Design review of a minibinder against the acetyltransferase YjcF

The target was YjcF, a GNAT family acetyltransferase from Thioalkalivibrio. The sequence used may represent a single domain of the protein.

Target sequence: MSRIRIREASWPADREALEAVRCEVFIKEQNVPRTLEFDGLDATALHWLALAEDHEPVGTLRLLPSGQIGRMAVLPAYRGRKIGSRLLHHAIAAAEAHGWHEVWLNAQHTRRSFYAPHGFIVISDVFEDAGIPHQRMLRRLHRSMAMAS

The site combined loops with neighbouring strands, presenting a mixture of hydrophobic, polar and charged side chains. The binder was a helical miniprotein of 94 residues that faced this surface with its first and third helices.

Starting binder sequence: SEEAESRRLMLELAALIGNFVVRSAREGLHGEQPEFARRFAELFEKISSEDARAIIEMLDAMIRELASRGEAARREREFLRSLRERLARILAAR

Along helix 1 of the starting binder, R7 lay against target P12, M10 and L11 against target T44, and A14 against target P65. Further on, A15 and N19 met target W100, V22 met target E102, and R23 met target H101. Binder R26 formed a hydrogen bond to target H101 and a salt bridge with target E102, while sitting near target R140. On helix 3, M58 touched target T44, A61 touched target L41, and R69 lay near target R136.

All structures and binding outcomes described here were computed predictions, not measurements. Each design made one edit to the parent sequence, meaning the best binder up to that point.

The first design made the edit L11→F in helix 1, where the leucine had rested on target T44. The modelled interface improved, and the edit was carried forward. The binder shifted its pose, with the phenylalanine contacting target A45, L46, L64, P65, H98 and W100. Helix 3 gained contacts with target G40 and A43, although binder R26 lost its salt bridge. The larger ring probably filled a mostly hydrophobic patch that leucine had not reached.

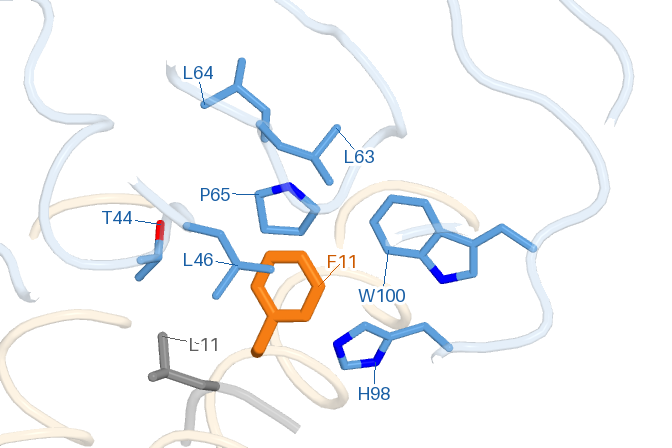
Binder edit L11→F, with the old side chain in gray, the new one in orange, and target residues including L46, P65, H98 and W100 in blue. Dashes in these pictures mark polar contacts in a single prediction; the text follows the consensus of the predictions, so the two can differ.

In helix 3, A61→P replaced an alanine that sat against target G40 and L41. Predicted binding diminished sharply, and the alanine stayed. The binder could no longer be placed reliably on the target. Proline lacks the backbone amide hydrogen that a helix relies on, so it may have distorted helix 3 just where it met the target loop.

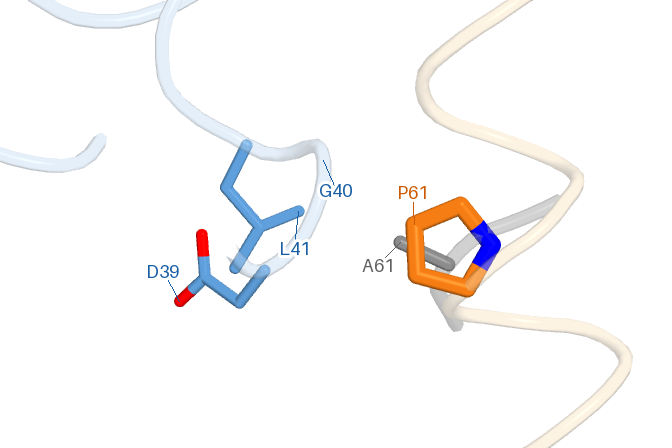
Binder edit A61→P beside target D39, G40 and L41.

The edit N19→Q lengthened a helix 1 side chain that had no consistent target contact in the parent sequence. It was predicted to boost binding and was adopted. The glutamine lay against target S66 and W100. Binder A15 regained target W100 and R26 recovered its salt bridge with target E102, while F11 and A54 gave up some contacts. The extra methylene plausibly let the amide span a gap too wide for asparagine.

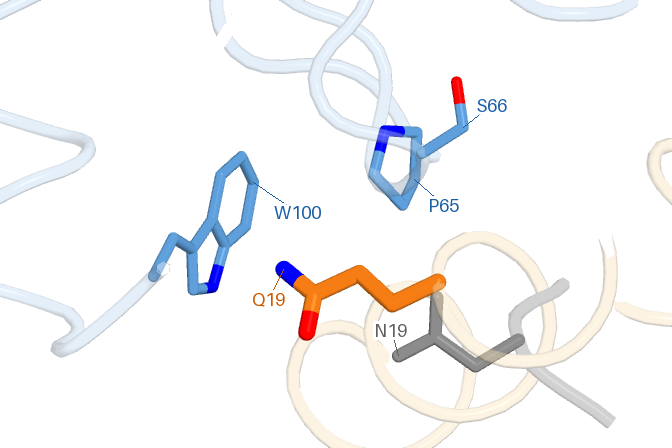
Binder edit N19→Q with target P65, S66 and W100.

R69→A removed a helix 3 arginine that had begun near target R136 but by now had no persistent partner. The modelled interface was essentially unchanged, and the parent sequence kept its arginine. Alanine did not engage the target either, which suggested that this position contributed little.

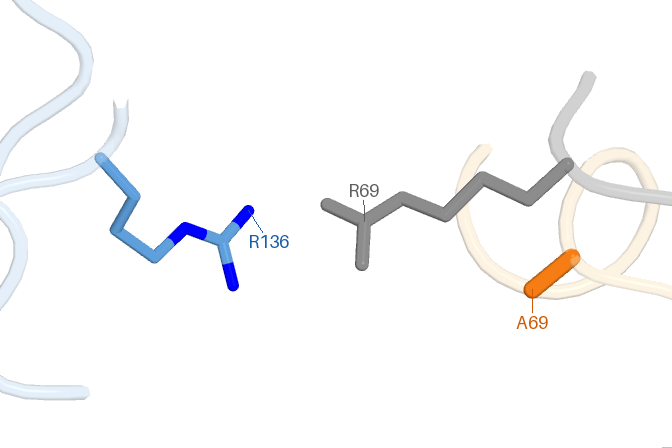
Binder edit R69→A shown with target R136.

With A14→R, a long, charged side chain replaced the helix 1 alanine that touched target P65. The modelled interface deteriorated severely, and the edit was dropped. No dependable bound arrangement emerged. The helix probably approached the target too closely here to leave room for arginine.

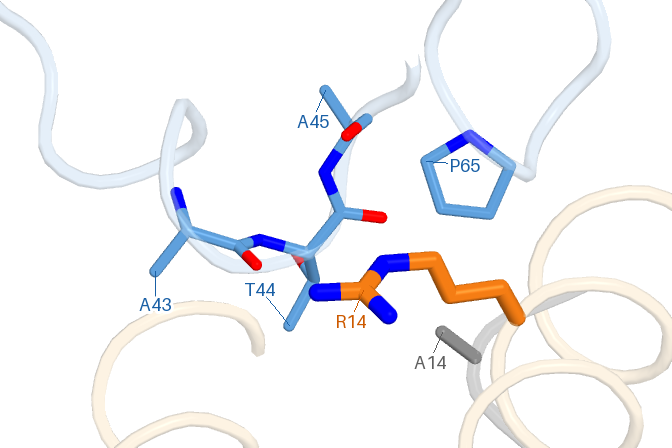
Binder edit A14→R, with the variant laid onto the earlier design's pose, near target A43, T44, A45 and P65.

The next design carried R26→Y, exchanging the helix 1 arginine that formed the salt bridge with target E102. This was predicted to diminish binding, so arginine was retained. The tyrosine lay against E102 and hydrogen bonded to it, and binder A14 picked up target T44. A neutral hydrogen bond apparently did not make up for the lost charge pair.

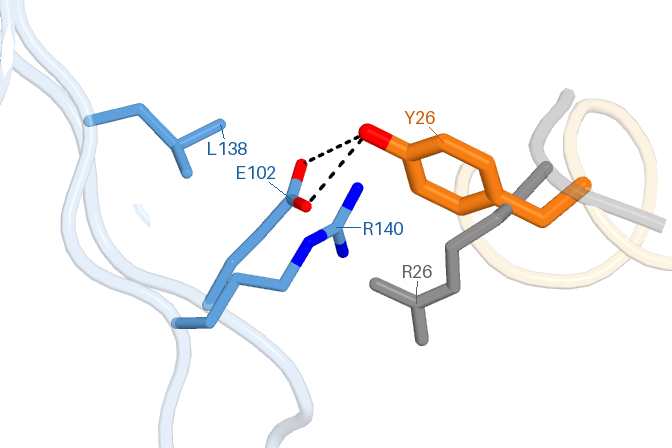
Binder edit R26→Y, with the old binder laid onto the new pose, near target E102, L138 and R140.

A15→G took away the helix 1 methyl group that rested on target W100. Predicted binding held about level, and the parent sequence stayed as it was. Glycine only grazed target P65 and W100, so the methyl contact seemed to add little on its own.

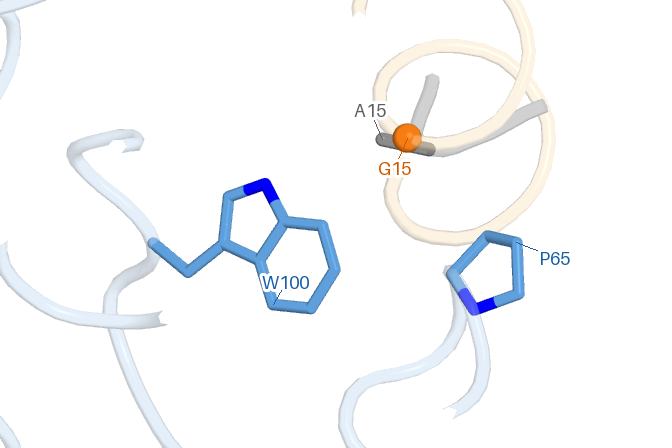
Binder edit A15→G next to target P65 and W100.

In helix 3, M58→W changed a methionine that lay across target L41 and T44. The result was a large loss in predicted binding, and methionine was kept. The design had no trustworthy pose from which to read contacts. A likely explanation was that the rigid, bulky indole could not fit a space to which flexible methionine had adapted.

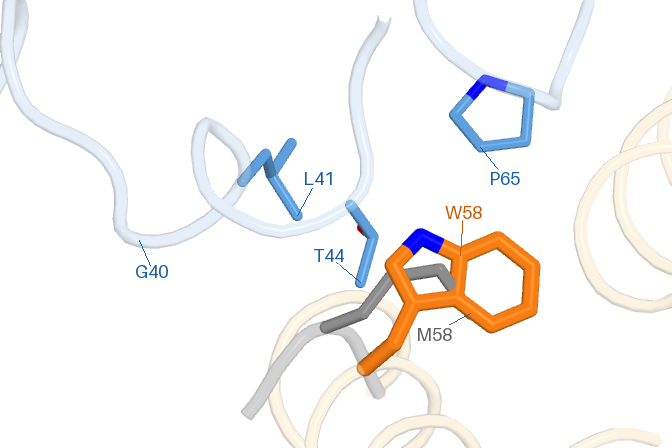
Binder edit M58→W with target G40, L41, T44 and P65.

The edit A25→E put an acid on helix 1, at a position with no regular target contact. The modelled interface improved, and E25 joined the parent sequence. The glutamate also stayed clear of the target, so contacts did not explain the gain. An effect on the binder's own helix or overall charge was possible.

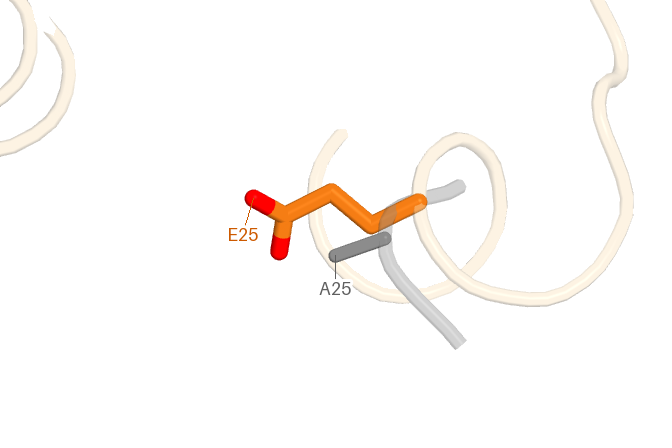
Binder edit A25→E, with no target residue close enough to be drawn.

R26→K swapped one basic residue for another at the salt bridge with target E102. There was no appreciable change in predicted binding, and the edit was not taken up. Lysine preserved the bridge, and binder A14 gained target T44. Together with the tyrosine result, this suggested that positive charge mattered more here than the particular shape of arginine.

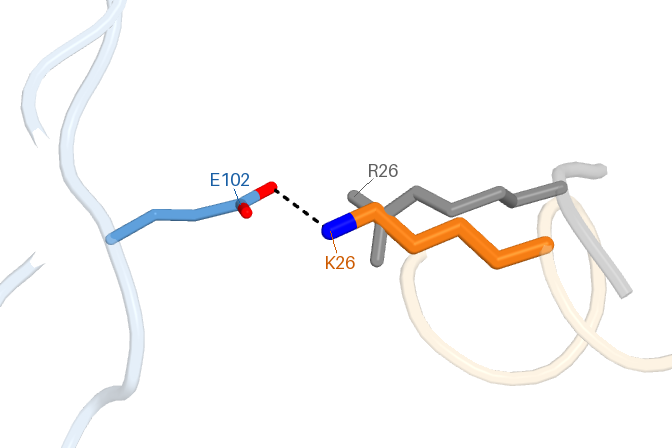
Binder edit R26→K alongside target E102.

E57→F placed an aromatic ring on helix 3, where the glutamate had touched target G40. The modelled interface deteriorated markedly, and the edit was discarded. Phenylalanine still met G40, but the pose moved, separating binder F11 from target L46 and bringing binder R26 near the like charge of target R140. Accommodating the ring, or losing the acid, may have unsettled more useful contacts on helix 1.

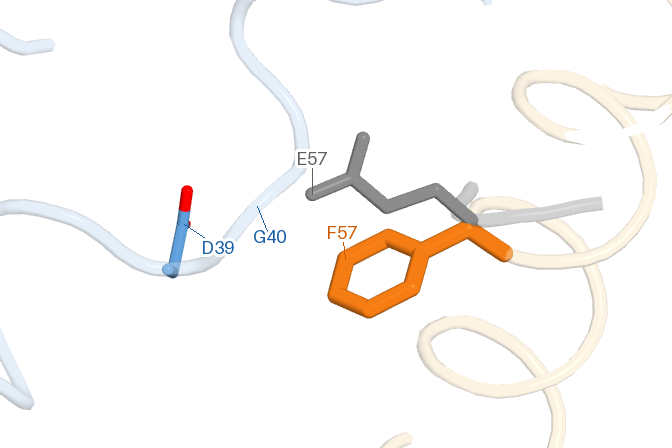
Binder edit E57→F beside target D39 and G40.

One turn earlier in helix 3, A54→D altered an alanine that only brushed target A43 and T44. The edit was predicted to boost binding and was carried forward. Aspartate settled against A43, and on helix 1, V22 gained a contact with target W104. With no salt bridge evident for the new acid, the benefit may have come from better seating of both helices.

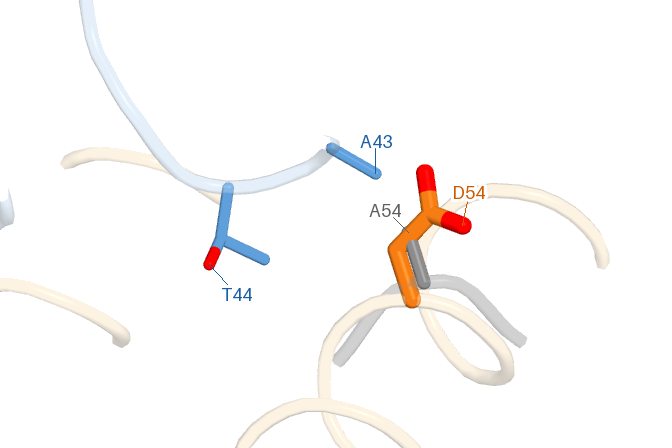
Binder edit A54→D with target A43 and T44.

A61→K introduced a long, basic side chain in place of the alanine against target G40 and L41. Predicted binding fell steeply, and alanine remained. The lysine touched target D39 and L41 without forming a salt bridge. Binder Q19 traded its packing against target S66 for a hydrogen bond to that residue's backbone, and V22 moved from target W104 to S66. Considered with the proline result, this pointed to a need for a small, helix-friendly residue at position 61.

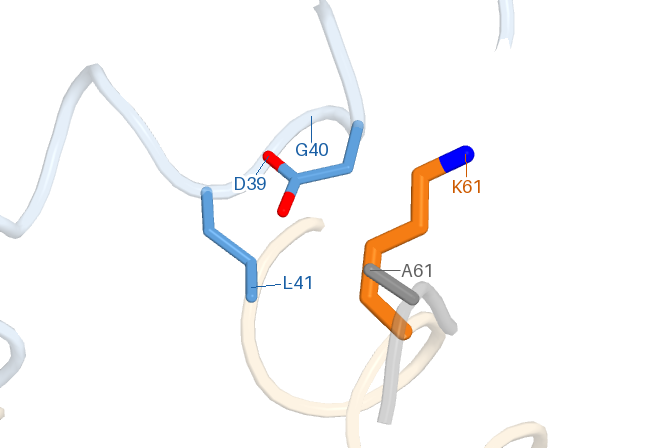
Binder edit A61→K near target D39, G40 and L41.

The edit V22→S put a small polar residue where the helix 1 valine had leaned on target W104. The modelled interface became much worse, so the parent sequence kept valine. Serine made only glancing contact with target S66 and E102, and binder Q19 lost S66, although A14 gained target T44. The nonpolar bulk of valine had probably helped anchor this part of the helix.

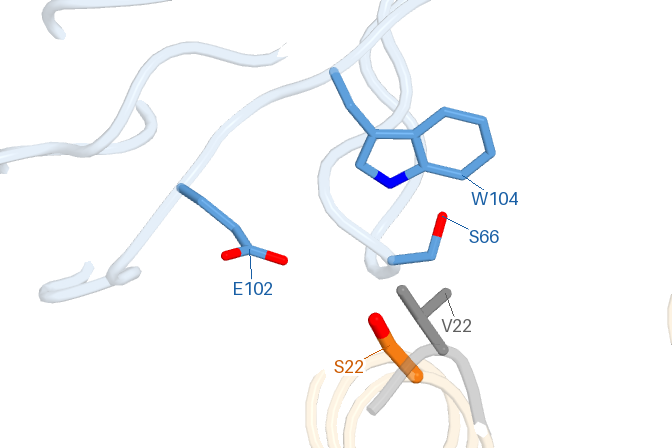
Binder edit V22→S with target S66, E102 and W104.

E57→Y replaced the helix 3 glutamate, which in this parent sequence only skimmed target G40. It was predicted to diminish binding and was set aside. Tyrosine made fuller contact with G40 and no other contacts changed, leaving no clear structural cause. Since both aromatic edits had lost ground, the position may have been better suited to a flexible, charged residue facing solvent.

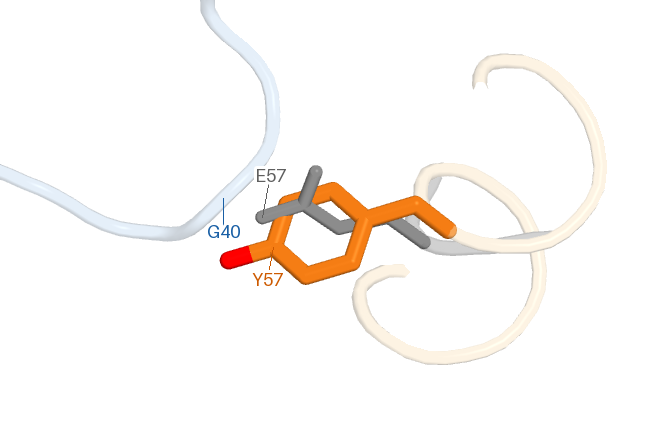
Binder edit E57→Y next to target G40.

A14→W brought an indole to the helix 1 position where alanine met target P65. The modelled interface deteriorated drastically, and the edit was not kept. As with arginine, the binder found no convincing placement. Similar results from two chemically different large residues implied that size was the problem.

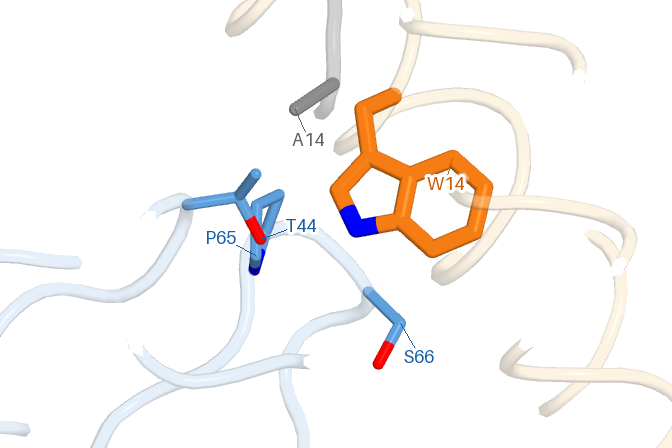
Binder edit A14→W with target T44, P65 and S66.

A15→S added a hydroxyl to the neighbouring alanine, which now touched target P65 and W100. Predicted binding diminished, and alanine was retained. Serine formed a hydrogen bond to W100, while binder V22 gained target S66 and M58 gained target P65. However, F11 lost target L46, Q19 lost target S66 and V22 lost target W104. Because glycine had been tolerated, the cost more likely came from accommodating the hydroxyl than from giving up the alanine contact.

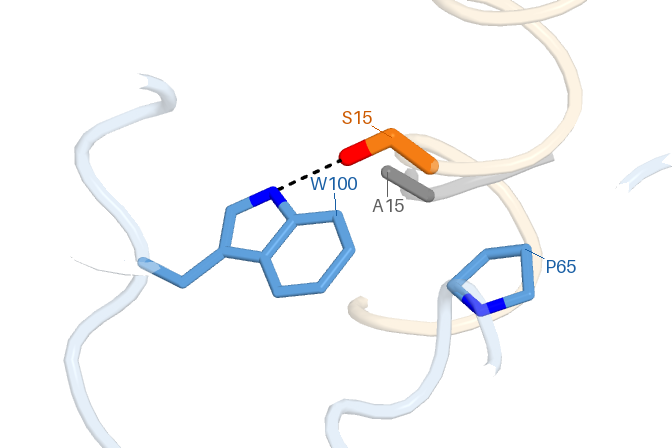
Binder edit A15→S beside target P65 and W100.

The best design overall was L11→F + N19→Q + A25→E + A54→D. It was predicted to bind far better than the starting binder, and its interface was modelled with confidence.

Final binder sequence: SEEAESRRLMFELAALIGQFVVRSEREGLHGEQPEFARRFAELFEKISSEDARDIIEMLDAMIRELASRGEAARREREFLRSLRERLARILAAR

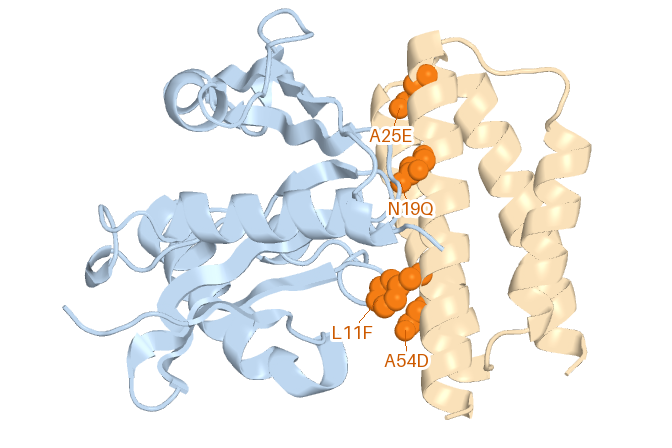
The whole final complex, with the target in pale blue, the binder in pale orange, and side chains that differ from the start as orange spheres.

On binder helix 1, the predictions favored an aromatic ring at position 11 against target L46, a glutamine at 19 long enough to reach target S66 and W100 and hydrogen bond to the backbone of target P65, and a nonpolar residue such as valine at 22 against target W104. Position 26 did best with a positive charge opposite target E102, from either arginine or lysine. Between these contacts, close approach to target P65 and W100 suited alanine at 14 and alanine or glycine at 15. Glutamate at 25 helped for reasons the contacts did not reveal.

On helix 3, the predictions favored aspartate at 54 beside target A43, glutamate over an aromatic at 57, methionine at 58 across target L41 and T44, and alanine at 61 against target G40 and L41. In the final model, binder M10 also rested on target T44, and R7 and R64 hydrogen bonded to the backbones of target A43 and D39 respectively, though these positions were never varied. Binder R69 again lay near target R136, but its earlier removal had made little difference.

The predictions weighed most heavily against added bulk at binder positions 14, 58 and 61, proline at 61, serine at 22 and phenylalanine at 57. They also disfavored new hydrogen bonds gained at the expense of existing packing or the salt bridge. Overall, they favored a binder that reached into the target's hydrophobic patches, paired a positive charge with target E102, and kept its side chains small where the helices lay close to the target's loops.